Researcher: How does a small helical binder cover a surface that mixes exposed aromatic rings with charged side chains and backbone groups that need hydrogen bonds? Our target is the probable proteasome subunit beta type-3 from Schizosaccharomyces pombe.

Target sequence: MSIMEYNGGSCVAMAGKNCVAIASDLRLGVQSISLTNNFPKVFAMGDKTYLGLTGLATDVQTLYELFRYKVNLYKFREERQIQPKTFANLVSSTLYEKRFGPYFSFPVVAGVSNDNTPFICGFDSIGCIDFAEDFIVSGTATEQLYGMCESVYEPNLEPDDLFETISQALLNAQDRDCISGWGCVVYVITADKCIKRLVKGRQD

Starting binder: MSPEEQDRLLRAIVRLFERALRMILAAGSDLARGYRIYDDHKARMEAIAAGDPDLEYAVNHYTDFLNALLASQ

In silico complex, binder last:
Amino acid sequence: MSIMEYNGGSCVAMAGKNCVAIASDLRLGVQSISLTNNFPKVFAMGDKTYLGLTGLATDVQTLYELFRYKVNLYKFREERQIQPKTFANLVSSTLYEKRFGPYFSFPVVAGVSNDNTPFICGFDSIGCIDFAEDFIVSGTATEQLYGMCESVYEPNLEPDDLFETISQALLNAQDRDCISGWGCVVYVITADKCIKRLVKGRQD
Amino acid sequence: MSPEEQDRLLRAIVRLFERALRMILAAGSDLARGYRIYDDHKARMEAIAAGDPDLEYAVNHYTDFLNALLASQ
């Protein structure tokens, strides 16, 4: 394993009232890396189903491409968008197939089901699903993110309040001495739409 | 061993790995603490896997990753 392949980075998902949010930082790892500061970690898997991937960059890439393929096949066969829980089961089984040599990526699923209920979950490296009603954290800042989420999270937040809460949790967990231009991307998903916002970190 | 017992032991190994990973990340630049966490969890994972080639391969896979992570700190 190459030292240059582990990127770091963090992802958090939160459940609100008939909505979810999923957010990640924009950094590409803690190792010596390329100059790009826009490394996507959150991907749409349907109109209301989103996937966060953290960990080893090559595994993140491989899993993204694999899940895109599997979701496209599902859409072709079923003639509808995959629901969040169904996608979570697809993730779980895919990870379990490689249980004796697993990917070093720790997925997070967030979405709104057709009945307008929020869904979030995380996974261990072999696909065990961690269902949560409040929040899921993945990545290198997990201890800090758990502490922030415990401190700021409230159940049943409306979309705008959920956006503020997840943004506060992610930005405060990061080192405030970050490089100019660092920040996070936040997706808020409701039954009707998904809103993507770029949130800047500390400003001088 | 039975597939059910192998799965039970694998899940125990995964739990040790996840704990070690969280503790190493929390230790950050404290490499002495990081390597103590690594050594302790490696020994425990190896004890669980002893005698099963699939589990031994998984433990080597996990410990190689943790070692590379520490070397990159």

Modeller: It has to bury nonpolar surface without stranding polar groups, and here it uses helices 1 and 3. All structures, and all judgments of stronger, weaker or unchanged binding, are computed rather than measured. Each trial mutates the template, meaning the best binder so far.

Researcher: What comes of L21→Y, H61→Q and F65→V? In the starting binder, L21 touches target F106, and F65 touches target M1, Y6 and F104. H61 lies against target G101, P102 and F104, hydrogen bonding to the P102 backbone.

Modeller: The design ranks worse. Y21 meets target F104, Q61 only grazes target G101, and V65 touches target I3 and F104. Removing two rings probably leaves this target loop less well covered.

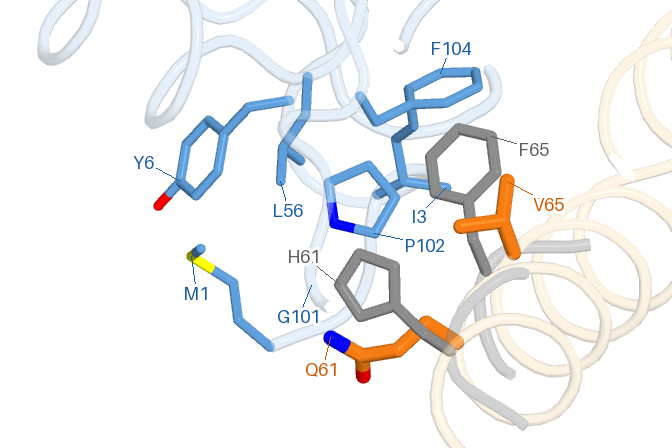
F65→V and H61→Q near target Y6, P102 and F104, with old side chains gray, new ones orange and target residues blue. Each close-up shows one of several predicted models, with close polar atoms joined by dashes; the text follows the consensus of the predictions, so the two can differ.

Researcher: And L10→Y, V14→N and F65→M? Binder L10 rests on target R99, F100 and I126, V14 on target D124 and I126, and F65 on the patch around target Y6.

Modeller: A large predicted loss. The binder cannot be placed reliably, so its new contacts are unknown. Polar asparagine may be a poor neighbour for target I126.

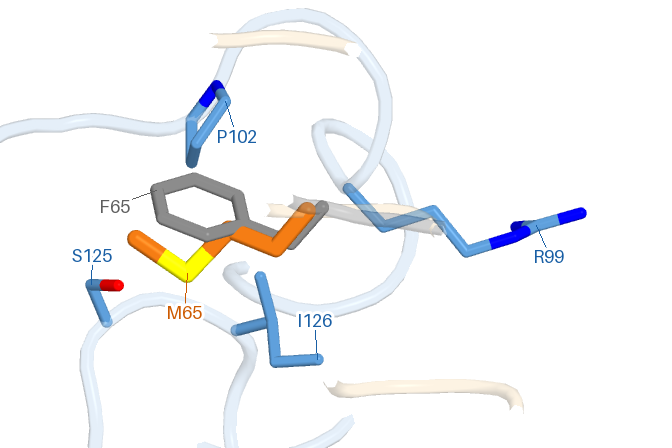
F65→M with target R99, P102, S125 and I126, the old binder overlaid on the new pose.

Researcher: What about F17→M, F65→V and L69→I? Both phenylalanines touch target F104, while L69 brushes target Y6.

Modeller: Predicted binding is far weaker, with no dependable arrangement of the complex. The likely cost is taking two aromatic partners from target F104 at once.

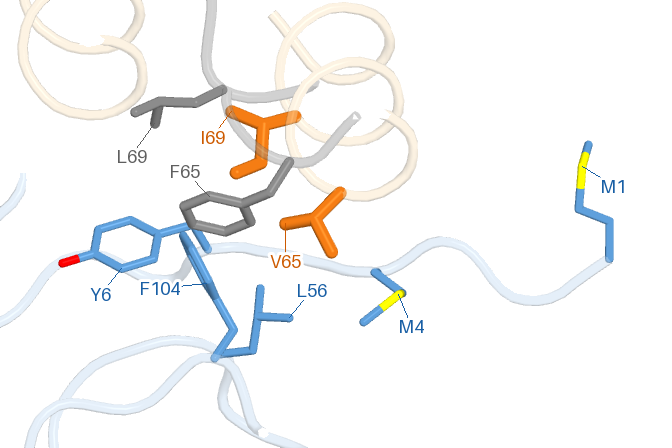
F65→V and L69→I with target M4, Y6, L56 and F104.

Researcher: Binder L25 touches target T140, D54 touches target F100, and H61 sits at target P102. How do L25→H, D54→Y and H61→F fare?

Modeller: They rank far worse, and the binder's position becomes uncertain. Phenylalanine keeps a ring at 61 but has no polar group; that could matter, though either other mutation could be responsible.

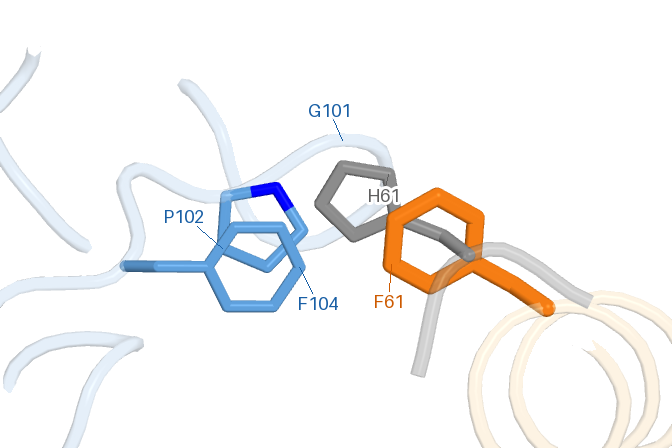
H61→F with target G101, P102 and F104.

Researcher: Consider Y57→H, H61→Y and T63→S. Binder Y57 skims target F100, H61 bonds to the target P102 backbone, and T63 has no consistent contact.

Modeller: A predicted gain, so all three enter the template. H57 settles against target F100, Y61 keeps the histidine's packing and hydrogen bond, and binder E18 gains contact with target F106. A closer fit along the loop may explain it, but no mutation is isolated.

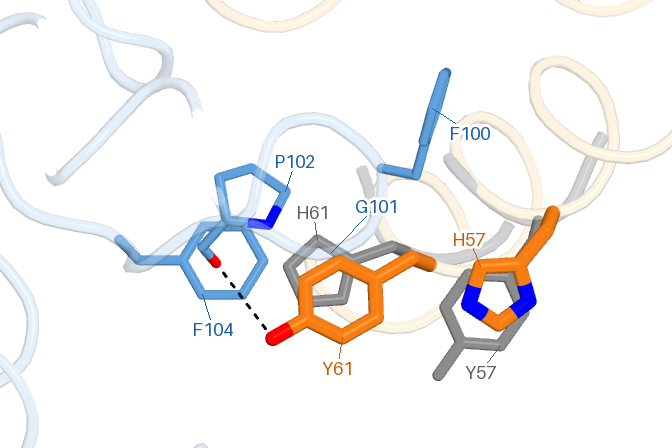
H61→Y and Y57→H with target F100, G101, P102 and F104.

Researcher: What of E18→K, F65→L and Q73→T? Binder E18 touches target F106 and D124 and bonds to the S125 backbone. F65 now meets target I3, Y6, L56 and F104, and Q73 has a backbone hydrogen bond with target Q31.

Modeller: Predicted binding is much weaker, with no trustworthy pose. Lysine might seem suited to acidic target D124, but losing glutamate's hydrogen bond or the ring at 65 may outweigh that attraction.

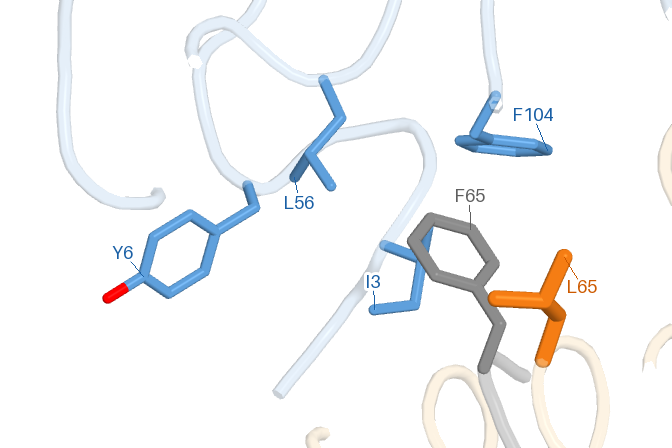
F65→L with target I3, Y6, L56 and F104.

Researcher: How about Y61→H, Y62→V and A68→E? Both tyrosines lie on target P102 and F104, Y62 also bonds to target S125, and A68 touches target M4.

Modeller: This ranks better and becomes the template. H61 keeps the loop contacts, V62 retains the packing without the S125 bond, and E68 only skims target M1 and M4. Binder V14 loses contact with target D124. A small hydrophobe apparently suffices at 62, but the contacts do not explain the gain.

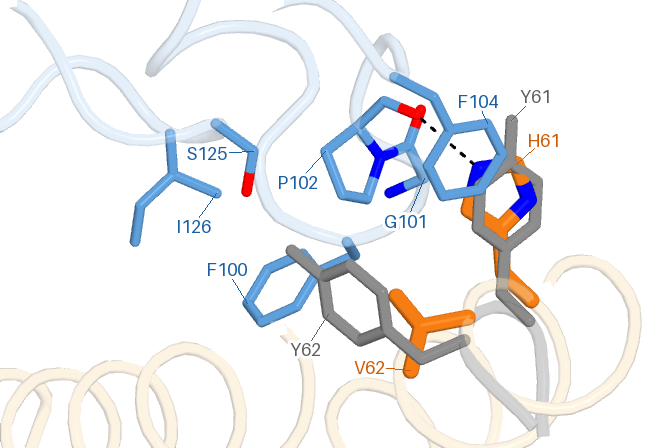
Y61→H and Y62→V with target P102, F104 and S125.

Researcher: Take F17→Y, E18→F and D54→I. Binder F17 touches target F104, E18 hydrogen bonds to target S125, and D54 rests on target F100.

Modeller: The predicted loss is large, and the binder sits differently. F18 lies against target D124, C128, I129 and D130, Y17 hardly reaches D124, and I54 has no stable partner. Replacing a hydrogen bond acceptor with a bulky ring may undo the original fit.

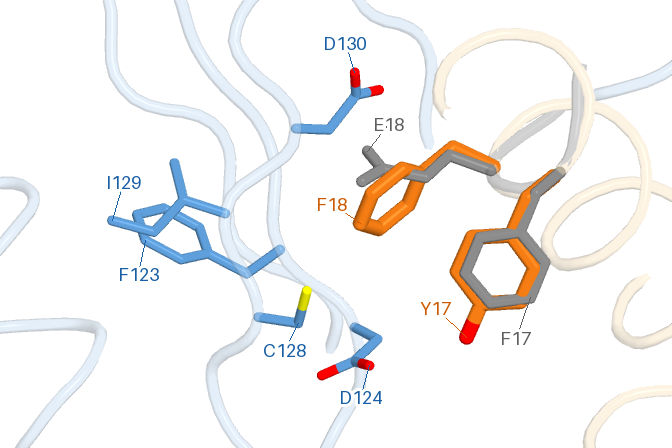
E18→F and F17→Y with target D124, C128, I129 and D130, the old binder overlaid on the new pose.

Researcher: And A43→R, A58→Y and E68→G? Binder A43, on helix 2, has no regular contact, A58 touches target F100, and E68 grazes target M1 and M4.

Modeller: The ranking is about level, so the template stays. Y58 reaches target F100 and P102, but binder V62 loses target P102 and E18 loses target F106. Those changes may cancel.

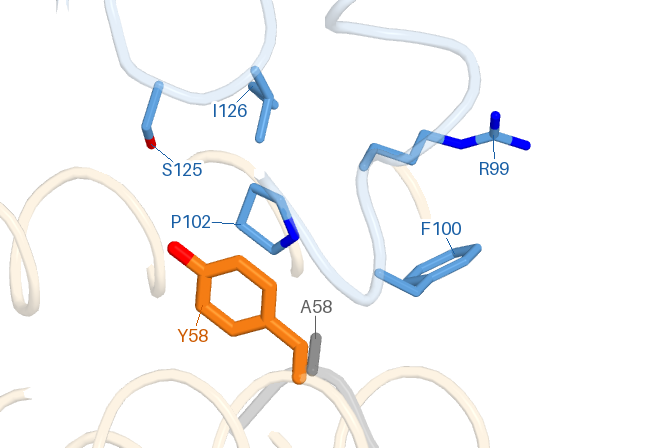
A58→Y with target R99, F100 and P102.

Researcher: What happens with H57→M, A58→V and F65→D? Binder H57 now only brushes target F100, A58 sits against it, and F65 touches target M4, Y6 and F104.

Modeller: The design ranks far worse and has no reliable placement. Burying aspartate's charge in that nonpolar patch is probably costly.

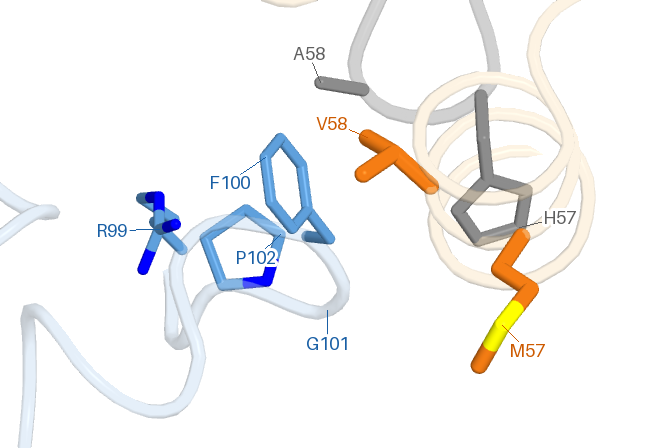
A58→V and H57→M with target R99, F100, G101 and P102.

Researcher: Binder L25 now touches target Y6, while H61 and F65 share target F104. What about L25→Y, H61→S and F65→D?

Modeller: Predicted binding is far weaker, and the geometry is unresolved. Two short polar side chains presumably cannot replace the rings around target F104.

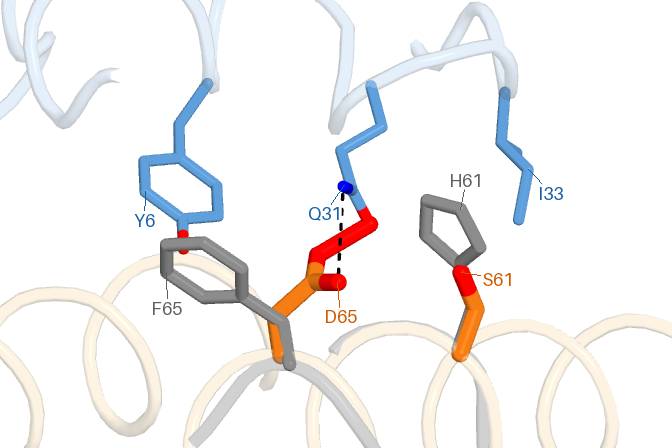
F65→D and H61→S with target Y6, Q31 and I33, the old binder overlaid on the new pose.

Researcher: How do D7→E, M23→R and A26→R compare? Binder D7 touches and hydrogen bonds to target Y96; the other two have no lasting contacts.

Modeller: Predicted binding is essentially unchanged, and the template is kept. E7 preserves the Y96 bond and R26 forms a salt bridge with target E143, while binder L25 loses target Y6. A salt bridge at the rim may add little because water competes for both charges.

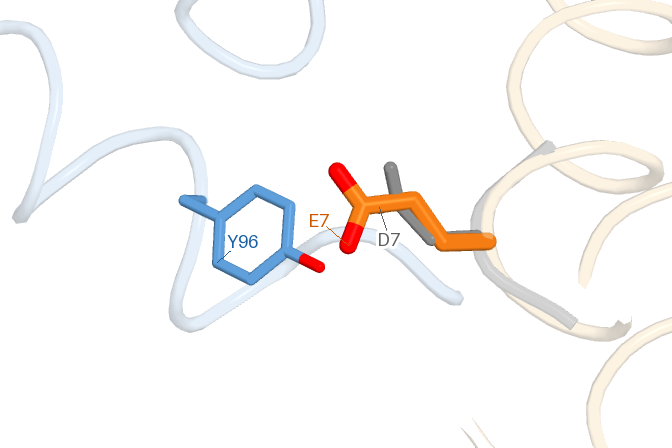
D7→E with target Y96.

Researcher: And D40→R, H57→P and S63→V? Only H57 reaches the target, lightly, at F100.

Modeller: A large predicted loss, leaving no credible pose. Proline lacks the backbone hydrogen a helix uses, so it may distort helix 3.

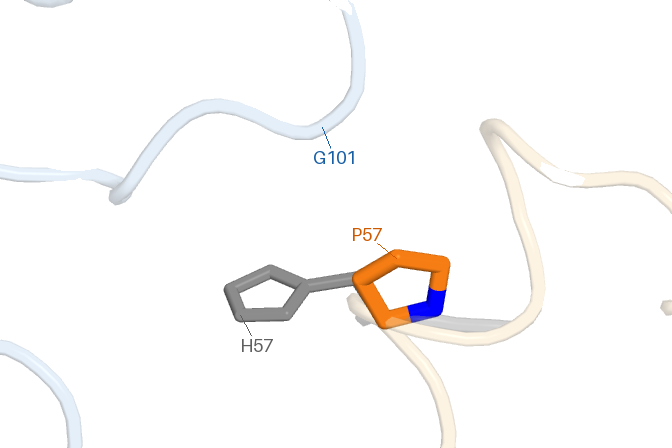
H57→P with target G101, the old binder overlaid on the new pose.

Researcher: Consider V14→A, H61→D and S72→T. Binder V14 touches target I126, H61 covers the loop at target P102, and S72 shares a backbone hydrogen bond with target Q31.

Modeller: This ranks far worse, with contacts too uncertain to read. Alanine probably covers less of target I126, and aspartate puts a charge where a ring lay.

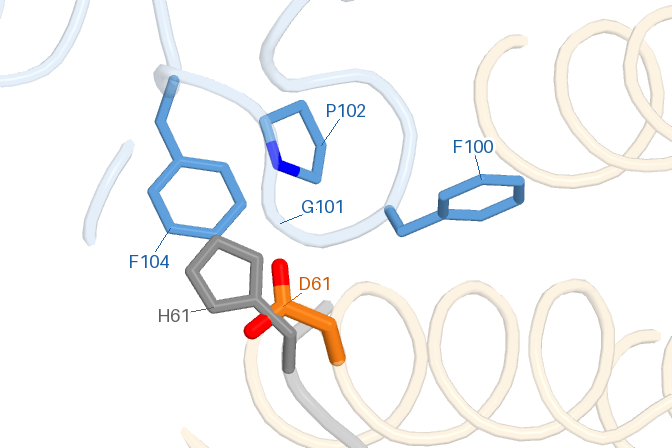
H61→D with target F100, G101, P102 and F104.

Researcher: What of V14→Y, E18→N and L55→Y? Binder V14 meets target I126, E18 bonds to target S125, and L55 touches target F100.

Modeller: Predicted binding is much weaker, and no pose is convincing. The tyrosines may crowd the interface, while asparagine may be too short to reach target S125.

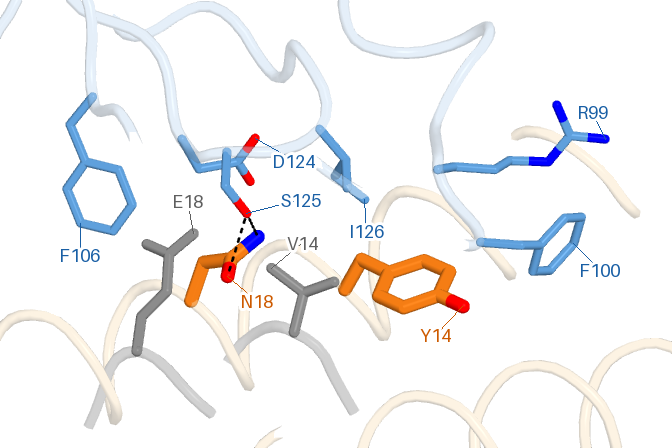
E18→N and V14→Y with target F106, D124, S125 and I126.

Researcher: How about L9→K, H61→Y and E68→A? Binder L9 has no consistent contact, H61 packs and bonds at target P102, and E68 skims target M1 and M4.

Modeller: Predicted binding is stronger, and all three are carried forward. Y61 covers target G101, P102 and F104 without the backbone bond, A68 touches target I3, and K9 has no steady partner. That bond seems dispensable; nonpolar packing may help, though the credit cannot be divided.

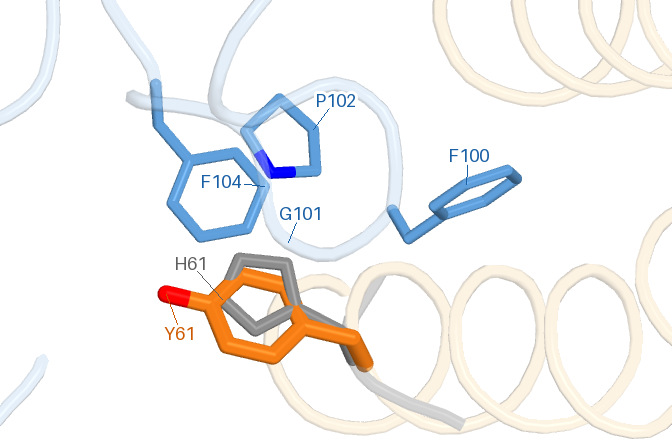
H61→Y with target F100, G101, P102 and F104.

Researcher: And A58→Y, Y61→H and L66→F? Binder A58 touches target F100, Y61 covers the adjoining loop, and L66 has no regular contact.

Modeller: It ranks worse. Y58 meets target F100 and P102, with a backbone-to-backbone bond to F100, and H61 regains the P102 bond. However, binder E18 loses its packing on target F106 and D124 and its bond to the S125 backbone. Bulk on helix 3 may shift helix 1 away.

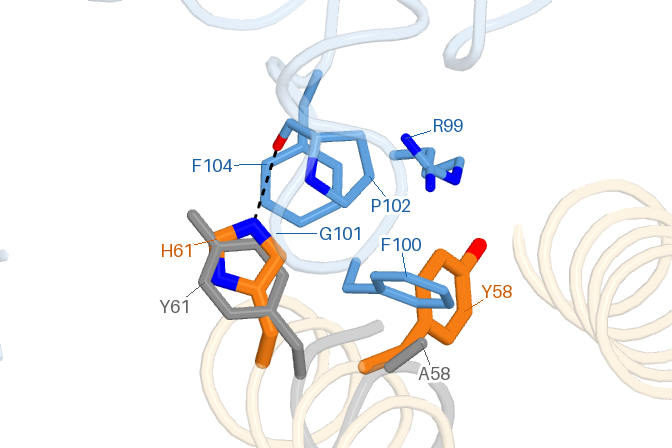
Y61→H and A58→Y with target F100, G101, P102 and F104.

Researcher: Which design is best overall?

Modeller: The template carrying L9→K, Y57→H, H61→Y, Y62→V and T63→S. It ranks far better than the start, and its interface is predicted with confidence.

Final binder: MSPEEQDRKLRAIVRLFERALRMILAAGSDLARGYRIYDDHKARMEAIAAGDPDLEHAVNYVSDFLNALLASQ

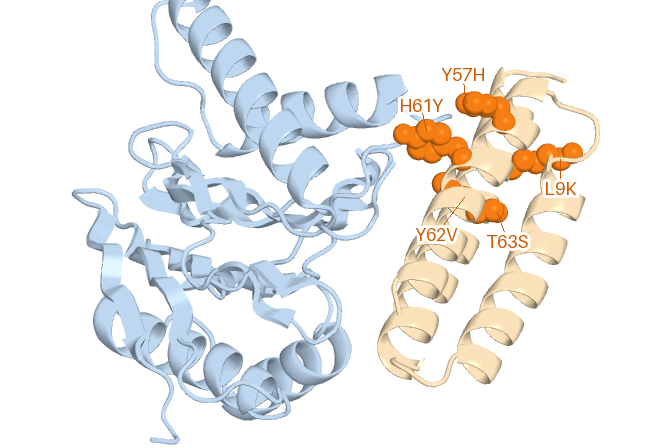
The final complex, with the target pale blue, the binder pale orange and side chains that differ from the start as orange spheres.

Researcher: What does this target want from a binder?

Modeller: The predictions favor nonpolar cover for target F100, P102, F104, F106 and I126, supported by a few hydrogen bonds. Mutations came in groups, so individual preferences are inferences.

On helix 1, they favor aliphatic L10, V14 and L21, aromatic F17, an acid at 7 for target Y96, and glutamate at 18 for target S125, despite the like charge of nearby target D124. On helix 3, they favor tyrosine or histidine at 61 and phenylalanine at 65, against target Y6 and F104. Valine suffices at 62, as does alanine at 58 and 68.

They argue against proline within helix 3, short polar residues at 61, and replacing V14, E18 or F65. Nor do they favor extra contacts that come at the expense of existing ones.